Design review of a minibinder against a Deinococcus alkyl hydroperoxide reductase family protein

A tryptophan on the target's last helix, next to an exposed strand edge, is the landmark of this site. The target is a Deinococcus protein of the alkyl hydroperoxide reductase / thiol specific antioxidant / Mal allergen family, and the sequence may be one domain of it.

Target sequence: MLSTLVALTALQVAPPLRVRDDAGRARLVKPTTRPLLLSFWATWCPPCREELPRLAEAARGGRVQVLAVNYGESPAQVRAYLKRAGLGALPVAFAGPAELNAWPLPGLPASALVDTRGALKAVQYGPLGAAQLKRWLDALPR

Starting binder, 65 residues: MKIFNVEIEAVDEKDRRWYRLKKLKAPDSTTNVDAMKVAVEYVRREEKRLHMPFKLINIWVEEEQ

Co-folded model of the target and the binder:
Amino acid sequence: MLSTLVALTALQVAPPLRVRDDAGRARLVKPTTRPLLLSFWATWCPPCREELPRLAEAARGGRVQVLAVNYGESPAQVRAYLKRAGLGALPVAFAGPAELNAWPLPGLPASALVDTRGALKAVQYGPLGAAQLKRWLDALPR
Amino acid sequence: MKIFNVEIEAVDEKDRRWYRLKKLKAPDSTTNVDAMKVAVEYVRREEKRLHMPFKLINIWVEEEQ
């Protein structure tokens, strides 16, 4: 295990997560009074689609704010899909490769947890299961 | 300087658990996103050194107070 000093002068300071709303307007993702759970997904990604109901349930649970960041699809396509799936109330934003290349997200699905101070706390690669979500929520201050 | 405690969970190609706890001492301007990227790069370097691909599962970053 490496516990020593690592020189970080070569590290790229990543910008905050930028997303687009339905009109294509750029917005910075900002926490509010609750931690923010980001889910990165697309309608062509079966494991992404399978976890969306759990994400919606987490949003209703009140422990986190949720934002489902759609990768590269049109707002109209995404909104139509969510309506058909009974998930029309799911908070959604849009991002493409330019917005996401600065993040350590090698594929979909992926999830990220941002605390109330705006700090990225964790990234889950692959599906975010109920057990992992519970571990994340239990590790956050109440 | 600040310190990050970084927890890295991955599996190798045989689904065996690969787990590390690392301390990262860094300039005060370092963000959690920066620390996360350092963790990913560390995993990629370990893959090359060991000639063994890893599937990242989870990275958790905590700034030490």

All structures and binding outcomes here are computational predictions, and none comes from an assay.

At the start, binder strand 3 pairs with the target's edge strand, with backbone hydrogen bonds from binder I57, I59 and V61 to target Y125, V123 and K121, respectively. Binder W60 lies against the landmark, target W136, while binder helix 1 covers a patch around target P104 and L120. Each step mutates the parent sequence, meaning the best binder design so far, and is compared with it.

Step 1. L24I/M36E changes a strand 2 leucine that grazes target L8 and a helix 1 methionine that sits against target P104, L120, A122 and V123. Predicted affinity falls steeply, and the parent sequence stays. The variant cannot be placed on the target with confidence. Burying a carboxylate in that nonpolar patch is the likelier cause, although the two mutations are not separated.

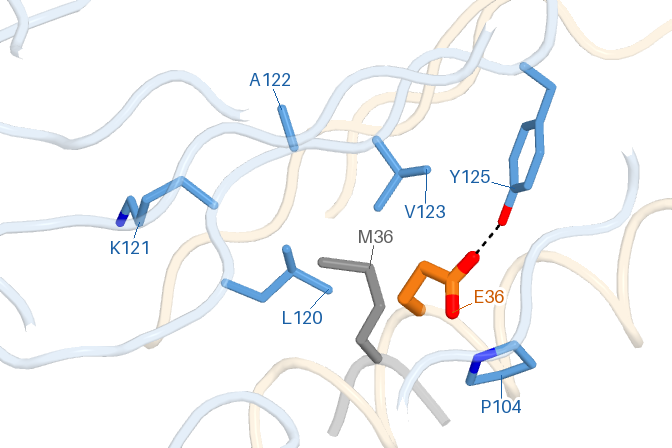
Binder mutation M36E, with the old side chain gray, the new one orange, and target P104, L120, A122 and V123 among the residues in blue. Each close-up shows one of several predicted models, with close polar atoms joined by dashes; only those that persist from model to model count as bonds in the text.

Step 2. D34T replaces a helix 1 aspartate in marginal contact with target L11 and A14. Predicted affinity increases, and T34 enters the parent sequence. The threonine rests against target L11 and hydrogen bonds to the backbone of Q12, while binder V33 gains contact with target L17. In this background, a side chain with both a methyl and a hydroxyl may help settle the target's N-terminal loop.

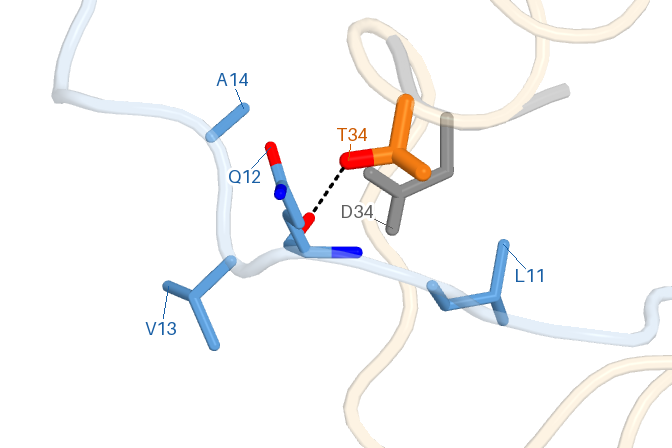
D34T beside target L11, Q12, V13 and A14.

Step 3. R20N/I57V alters a strand 2 arginine with no lasting target contact and the strand 3 isoleucine whose backbone pairs with target Y125. The variant is a poorer predicted binder and is dropped. N20 also stays clear of the target, V57 keeps the pairing, and the backbone of binder V61 gains a hydrogen bond to target K121. These contacts do not explain the decline.

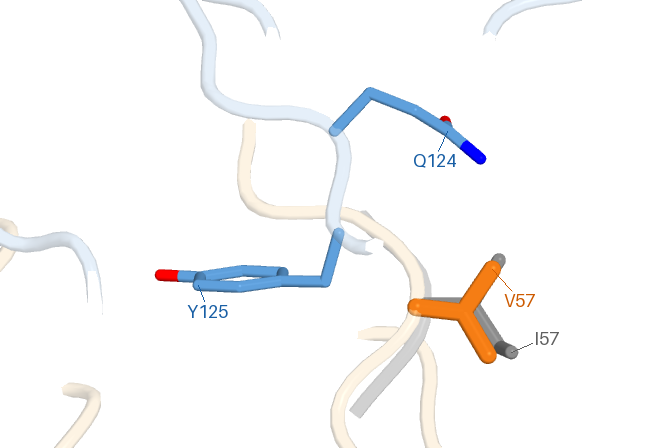
I57V next to target Q124 and Y125.

Step 4. L21S puts serine in place of a strand 2 leucine that brushes target L2. Predicted affinity is essentially unchanged, and the parent sequence is retained. S21 makes no persistent contact with the target, which suggests that the leucine's glancing one contributes little.

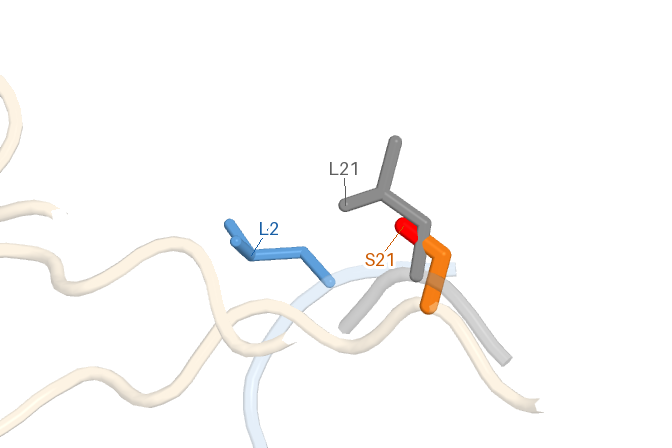
L21S with target L2.

Step 5. I59R mutates a strand 3 residue that pairs with the backbone of target V123 and leans on Y125. The calculation strongly disfavors it, so I59 stays. No reliable binding arrangement emerges. A long, charged side chain probably fits poorly among these nonpolar neighbors, and it lacks the beta branching that suits isoleucine to a strand.

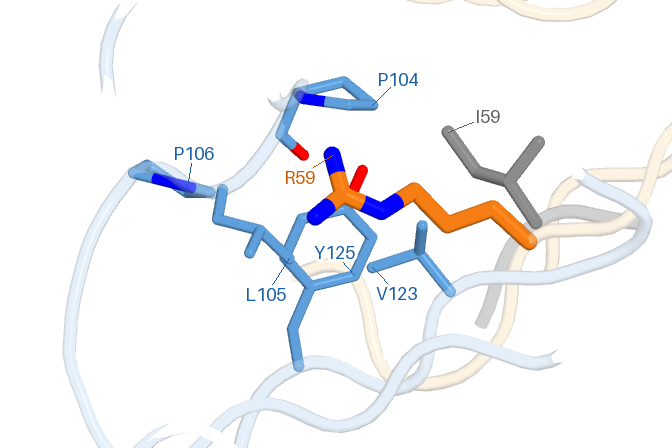
I59R laid onto the earlier design's pose, near target P104, P106, V123 and Y125.

Step 6. L24M/V61E replaces the leucine now resting on target V6 and the strand 3 valine whose backbone pairs with target K121. Predicted affinity decreases sharply, and neither mutation is kept. The binder's position becomes uncertain. Glutamate has the same backbone groups as valine but favors strands less, so it may loosen the pairing; the methionine could also contribute.

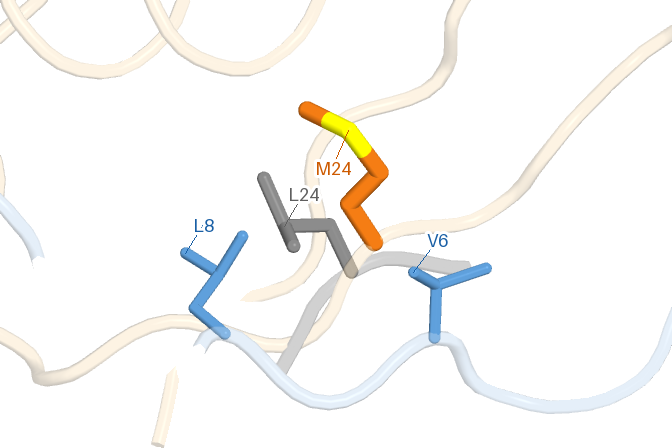
L24M superimposed on the earlier design's pose, with target V6 and L8.

Step 7. I59K returns to the isoleucine that pairs with target V123 and contacts Y125. The result is a much poorer predicted binder, leaving the parent sequence in place. As with arginine, the complex cannot be modelled confidently. Together, the two single mutations suggest that this position does not accommodate a long, positively charged side chain.

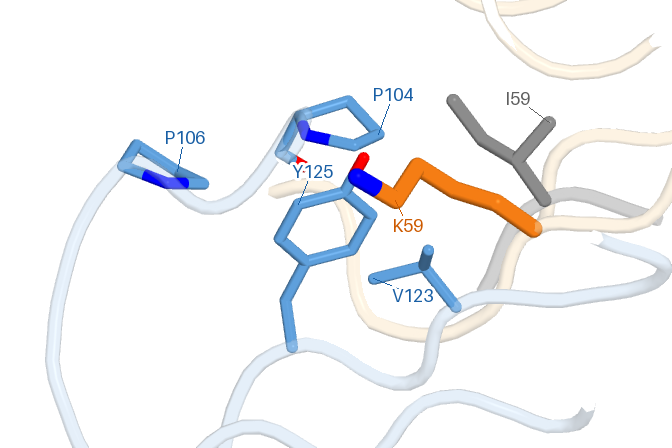
I59K laid onto the earlier design's pose, among target P104, P106, V123 and Y125.

Step 8. P27F exchanges a loop proline that lightly touches target L11 for phenylalanine. Predicted affinity falls, and the proline is retained. F27 reaches target T9, but binder T30 loses target L11, binder V33 loses target L17, and binder T34 loses its hydrogen bond to target Q12. The rigid proline may hold the loop in a shape that supports those neighboring contacts.

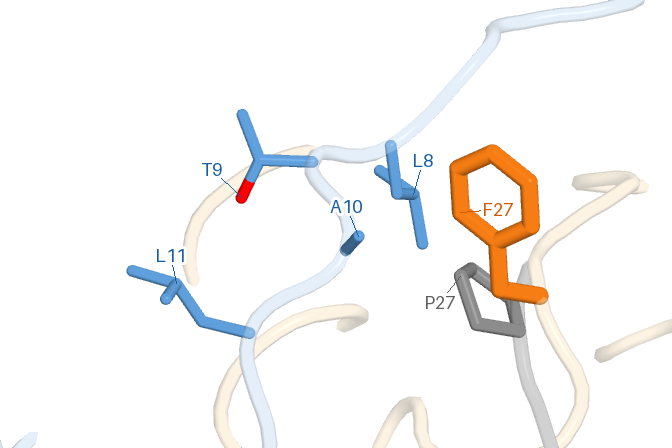
P27F alongside target L8, T9, A10 and L11.

Step 9. L24K/P27V changes both the leucine against target V6 and the proline near target L11. The pair is predicted to be very damaging and is discarded. With no trustworthy model of the complex, new contacts cannot be assigned. A charge beside the target's nonpolar N-terminal segment, a looser binder loop, or both could be responsible.

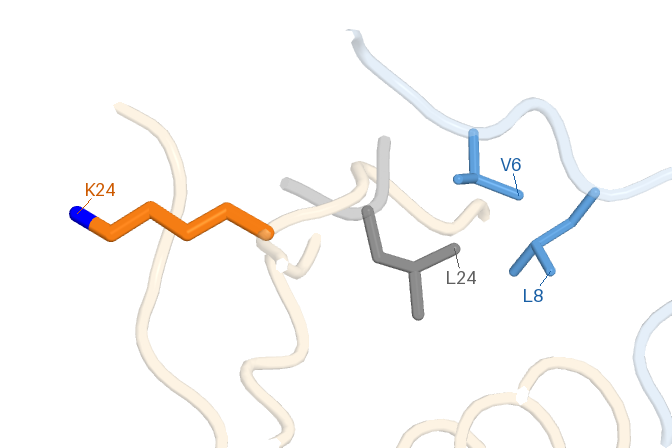
L24K overlaid on the earlier design's pose, near target V6 and L8.

Step 10. N32Y replaces a helix 1 asparagine that lies against target L120 and hydrogen bonds to its backbone. Predicted affinity decreases greatly, so N32 remains. The variant finds no well-defined position on the target. The compact amide probably supplies a bond that a bulky aromatic side chain cannot reproduce in the same space.

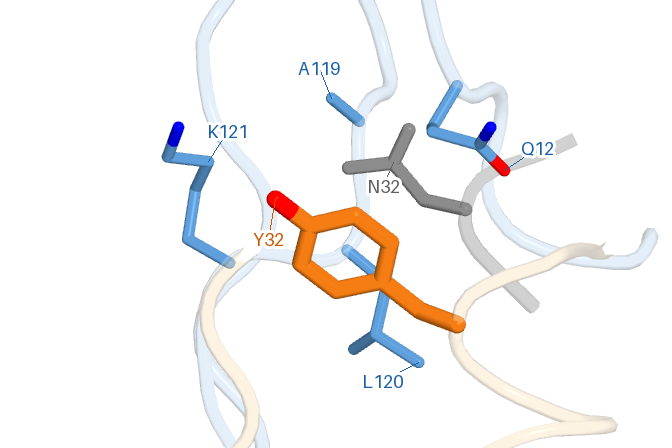
N32Y with target Q12, A119, L120 and K121.

Step 11. L21A/R45K shortens the strand 2 leucine that skims target L2 and swaps a helix 1 arginine that just reaches target V6 for lysine. The pair is predicted to be tolerated but brings no gain, and the parent sequence stands. Neither new residue holds a contact with the target, and binder T30 loses target L11. These peripheral contacts seem to count for little.

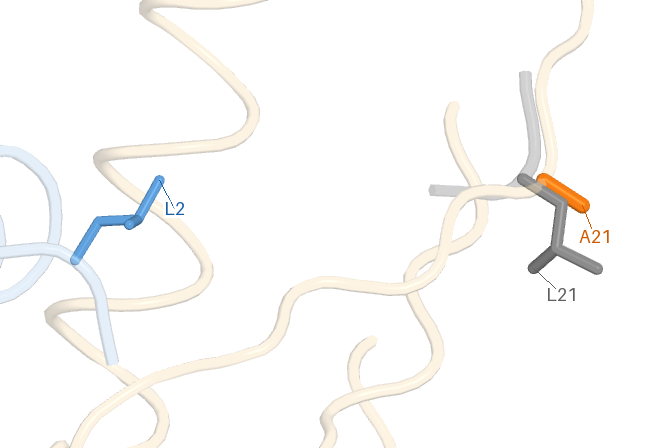
L21A with target L2.

Step 12. W60F changes the strand 3 tryptophan nestled among target L113, K121, A122, W136, A139 and L140. The mutation is disfavored by the calculation and is not kept. F60 still meets target K121, A122 and A139 but no longer reaches L113, W136 or L140; elsewhere, binder P27 picks up target L8. The smaller ring appears to underfill a pocket that the indole spans.

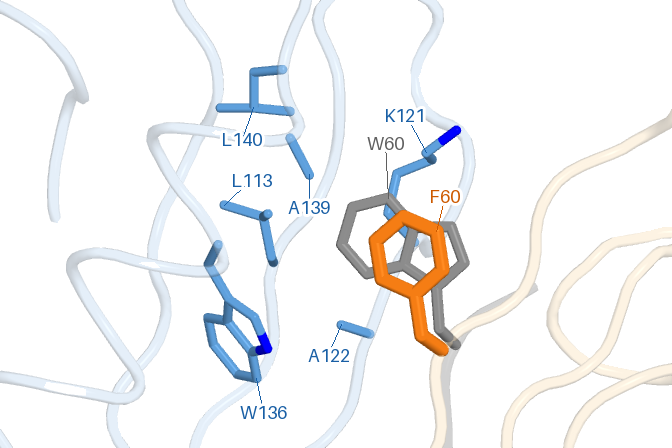
W60F among target L113, K121, A122, W136, A139 and L140.

Step 13. V33F/M52R replaces a helix 1 valine touching target A14, L17 and L120, along with a loop methionine that has no regular partner on the target. Predicted affinity rises, and both mutations join the parent sequence. F33 contacts target A14, P15, A102, W103 and P104, binder N32 gains target A119, and R52 stays away from the interface. The ring plausibly fills nonpolar space between two target loops, but neither mutation is tried alone, so the credit cannot be assigned.

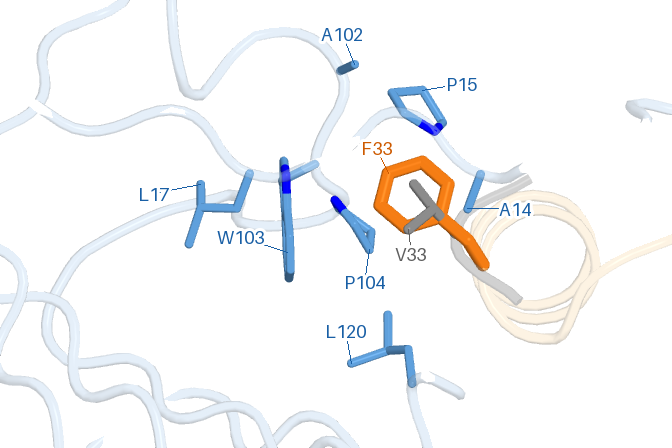
V33F with target A14, P15, L17, A102, W103, P104 and L120.

Step 14. L24F/S29F puts phenylalanine in place of the strand 2 leucine, here lying on target L5, and of a loop serine that grazes target L11. The variant is a far poorer predicted binder and is set aside. Neither ring settles on the target, and the binder shifts: its N32, F33 and M36 lose their packing against target L120, W103 and P104, respectively. Extra bulk at one or both positions may push helix 1 out of its seat.

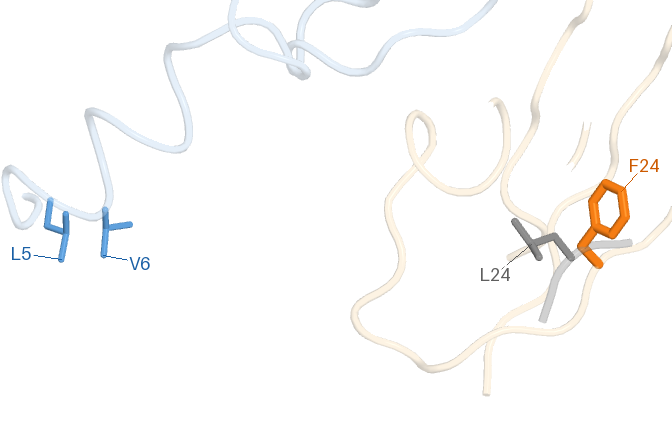
L24F near target L5 and V6.

Step 15. L56D substitutes aspartate for a strand 3 leucine that rests on target Y125. Predicted affinity increases greatly, and D56 is carried into the parent sequence. The aspartate hydrogen bonds to target Q124. Binder V40, I57 and N58 gain contact with target P104, Y125 and W136, respectively, while binder F33 loses target A102 and binder I59 loses target Y125. A short hydrogen bond acceptor suits the glutamine's amide, and the spread of changes suggests that it lets the whole strand seat itself better.

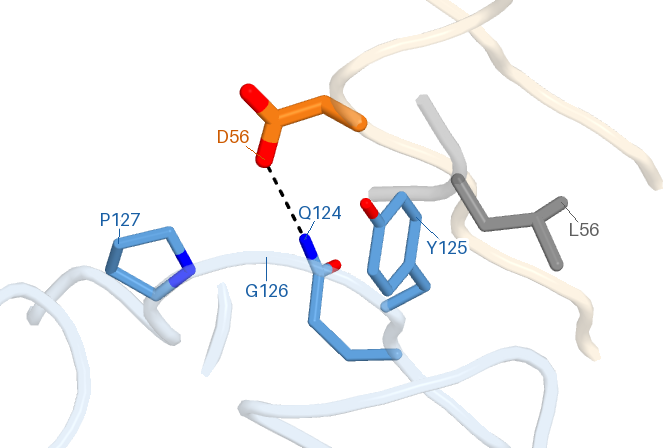
L56D, with the old binder laid onto the new pose, beside target Q124, Y125, G126 and P127.

Step 16. L24V/N32F changes the leucine against target V6 and the asparagine that touches target A119 and L120 and bonds to the L120 backbone. The calculation disfavors the pair, and the parent sequence is unchanged. V24 has no stable target contact. F32 lies against target A119, L120 and K121 without the hydrogen bond, while the backbone of binder V61 gains one to target K121. Losing the asparagine's bond would fit the result for tyrosine in step 10, though the lost contact with target V6 may also matter.

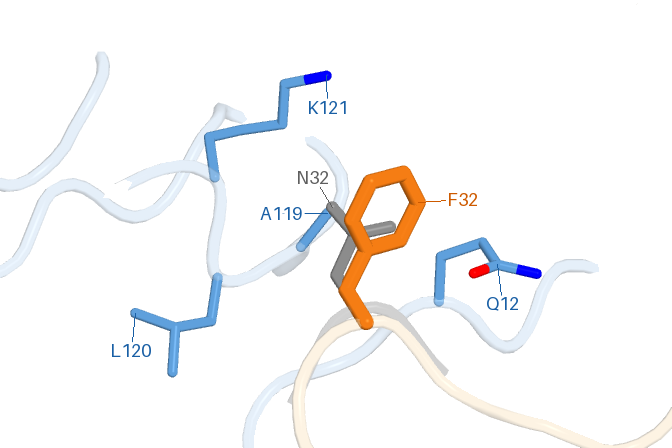
N32F with target Q12, A119, L120 and K121.

Step 17. T34N mutates the helix 1 threonine, which in the current parent sequence only brushes target T9 and Q12. Predicted affinity holds about level, and T34 is kept. N34 makes only faint contact with target Q12. With the threonine's earlier packing and hydrogen bond already gone, there is probably little here to lose.

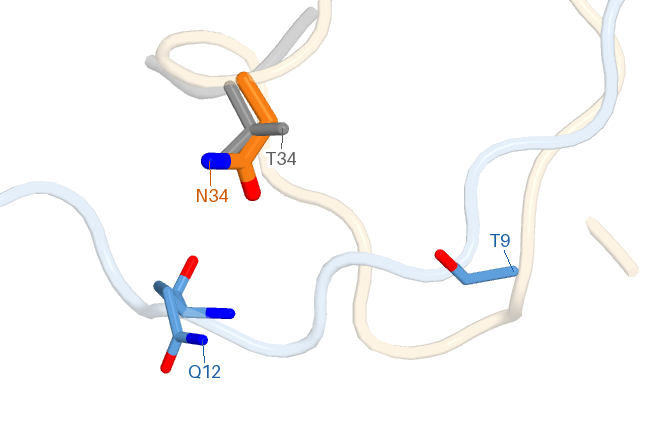
T34N beside target T9 and Q12.

Step 18. T34K places lysine at the same position, where threonine lightly touches target T9 and Q12. The mutation is predicted to be neutral and is not adopted. K34 forms no lasting contact with the target, so its charge presumably sits in solvent at little cost.

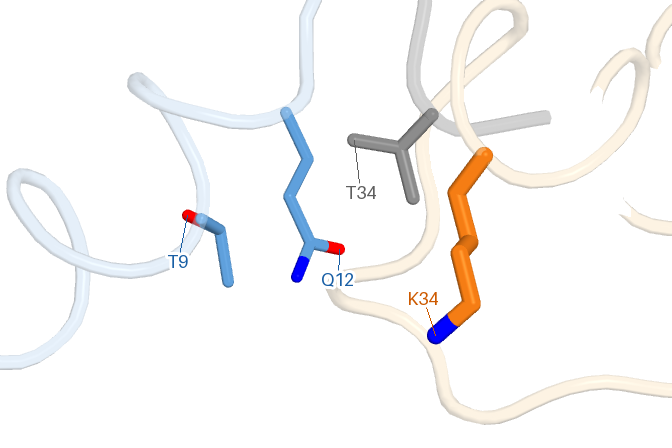
T34K near target T9 and Q12.

Step 19. T34D restores the starting aspartate in place of the threonine that skims target T9 and Q12. The variant is about as good a predicted binder as the parent sequence, which stays. D34 just reaches target Q12. The advantage of threonine in step 2 thus appears to depend on the background, fading once other mutations have rearranged the interface.

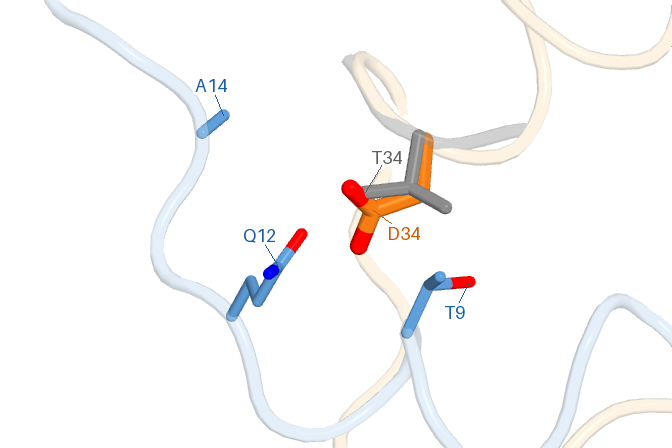
T34D with target T9, Q12 and A14.

The best design overall is the parent sequence established in step 15. It carries V33F/D34T/M52R/L56D, is a far better predicted binder than the starting design, and has a confidently modelled interface.

Final binder: MKIFNVEIEAVDEKDRRWYRLKKLKAPDSTTNFTAMKVAVEYVRREEKRLHRPFKDINIWVEEEQ

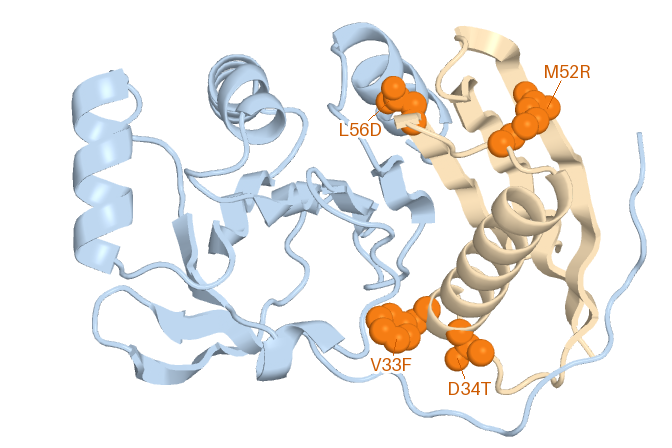
The whole final complex, with the target pale blue, the binder pale orange, and the side chains that differ from the start as orange spheres.

The predictions favor a binder that extends the target's sheet, pairing the backbones of binder I57, I59 and V61 with target Y125, V123 and K121. Nonpolar, beta-branched residues suit these positions. Arginine or lysine at 59 is predicted to be very damaging, and glutamate at 61 is suspect, though tried only with another mutation. On the strand's other face, tryptophan is favored over phenylalanine at 60, where it spans the pocket lined by target L113, W136 and L140. Polar residues flank it: binder D56, the source of the largest predicted gain, bonds to target Q124, binder N58 bonds to target Q124 and W136, and binder E62 forms a salt bridge with target K121. The last two positions are untested by mutation.

On binder helix 1, the favored arrangement has a compact amide at 32 to bond with the backbone of target L120, an aromatic ring at 33 between target P15 and W103, and nonpolar M36 and V40 over target P104. Aromatic residues at 32 are best avoided, as probably is a charge at 36; the evidence for both 33 and 36 comes from double mutations. Facing the target's N-terminal segment, binder L24 and P27 are the safer choices, since every variant that changes either is a poorer predicted binder, although L24 is never changed alone. Binder positions 21 and 45, and 34 in the final background, tolerate the substitutions tried and are where the predictions leave the most freedom.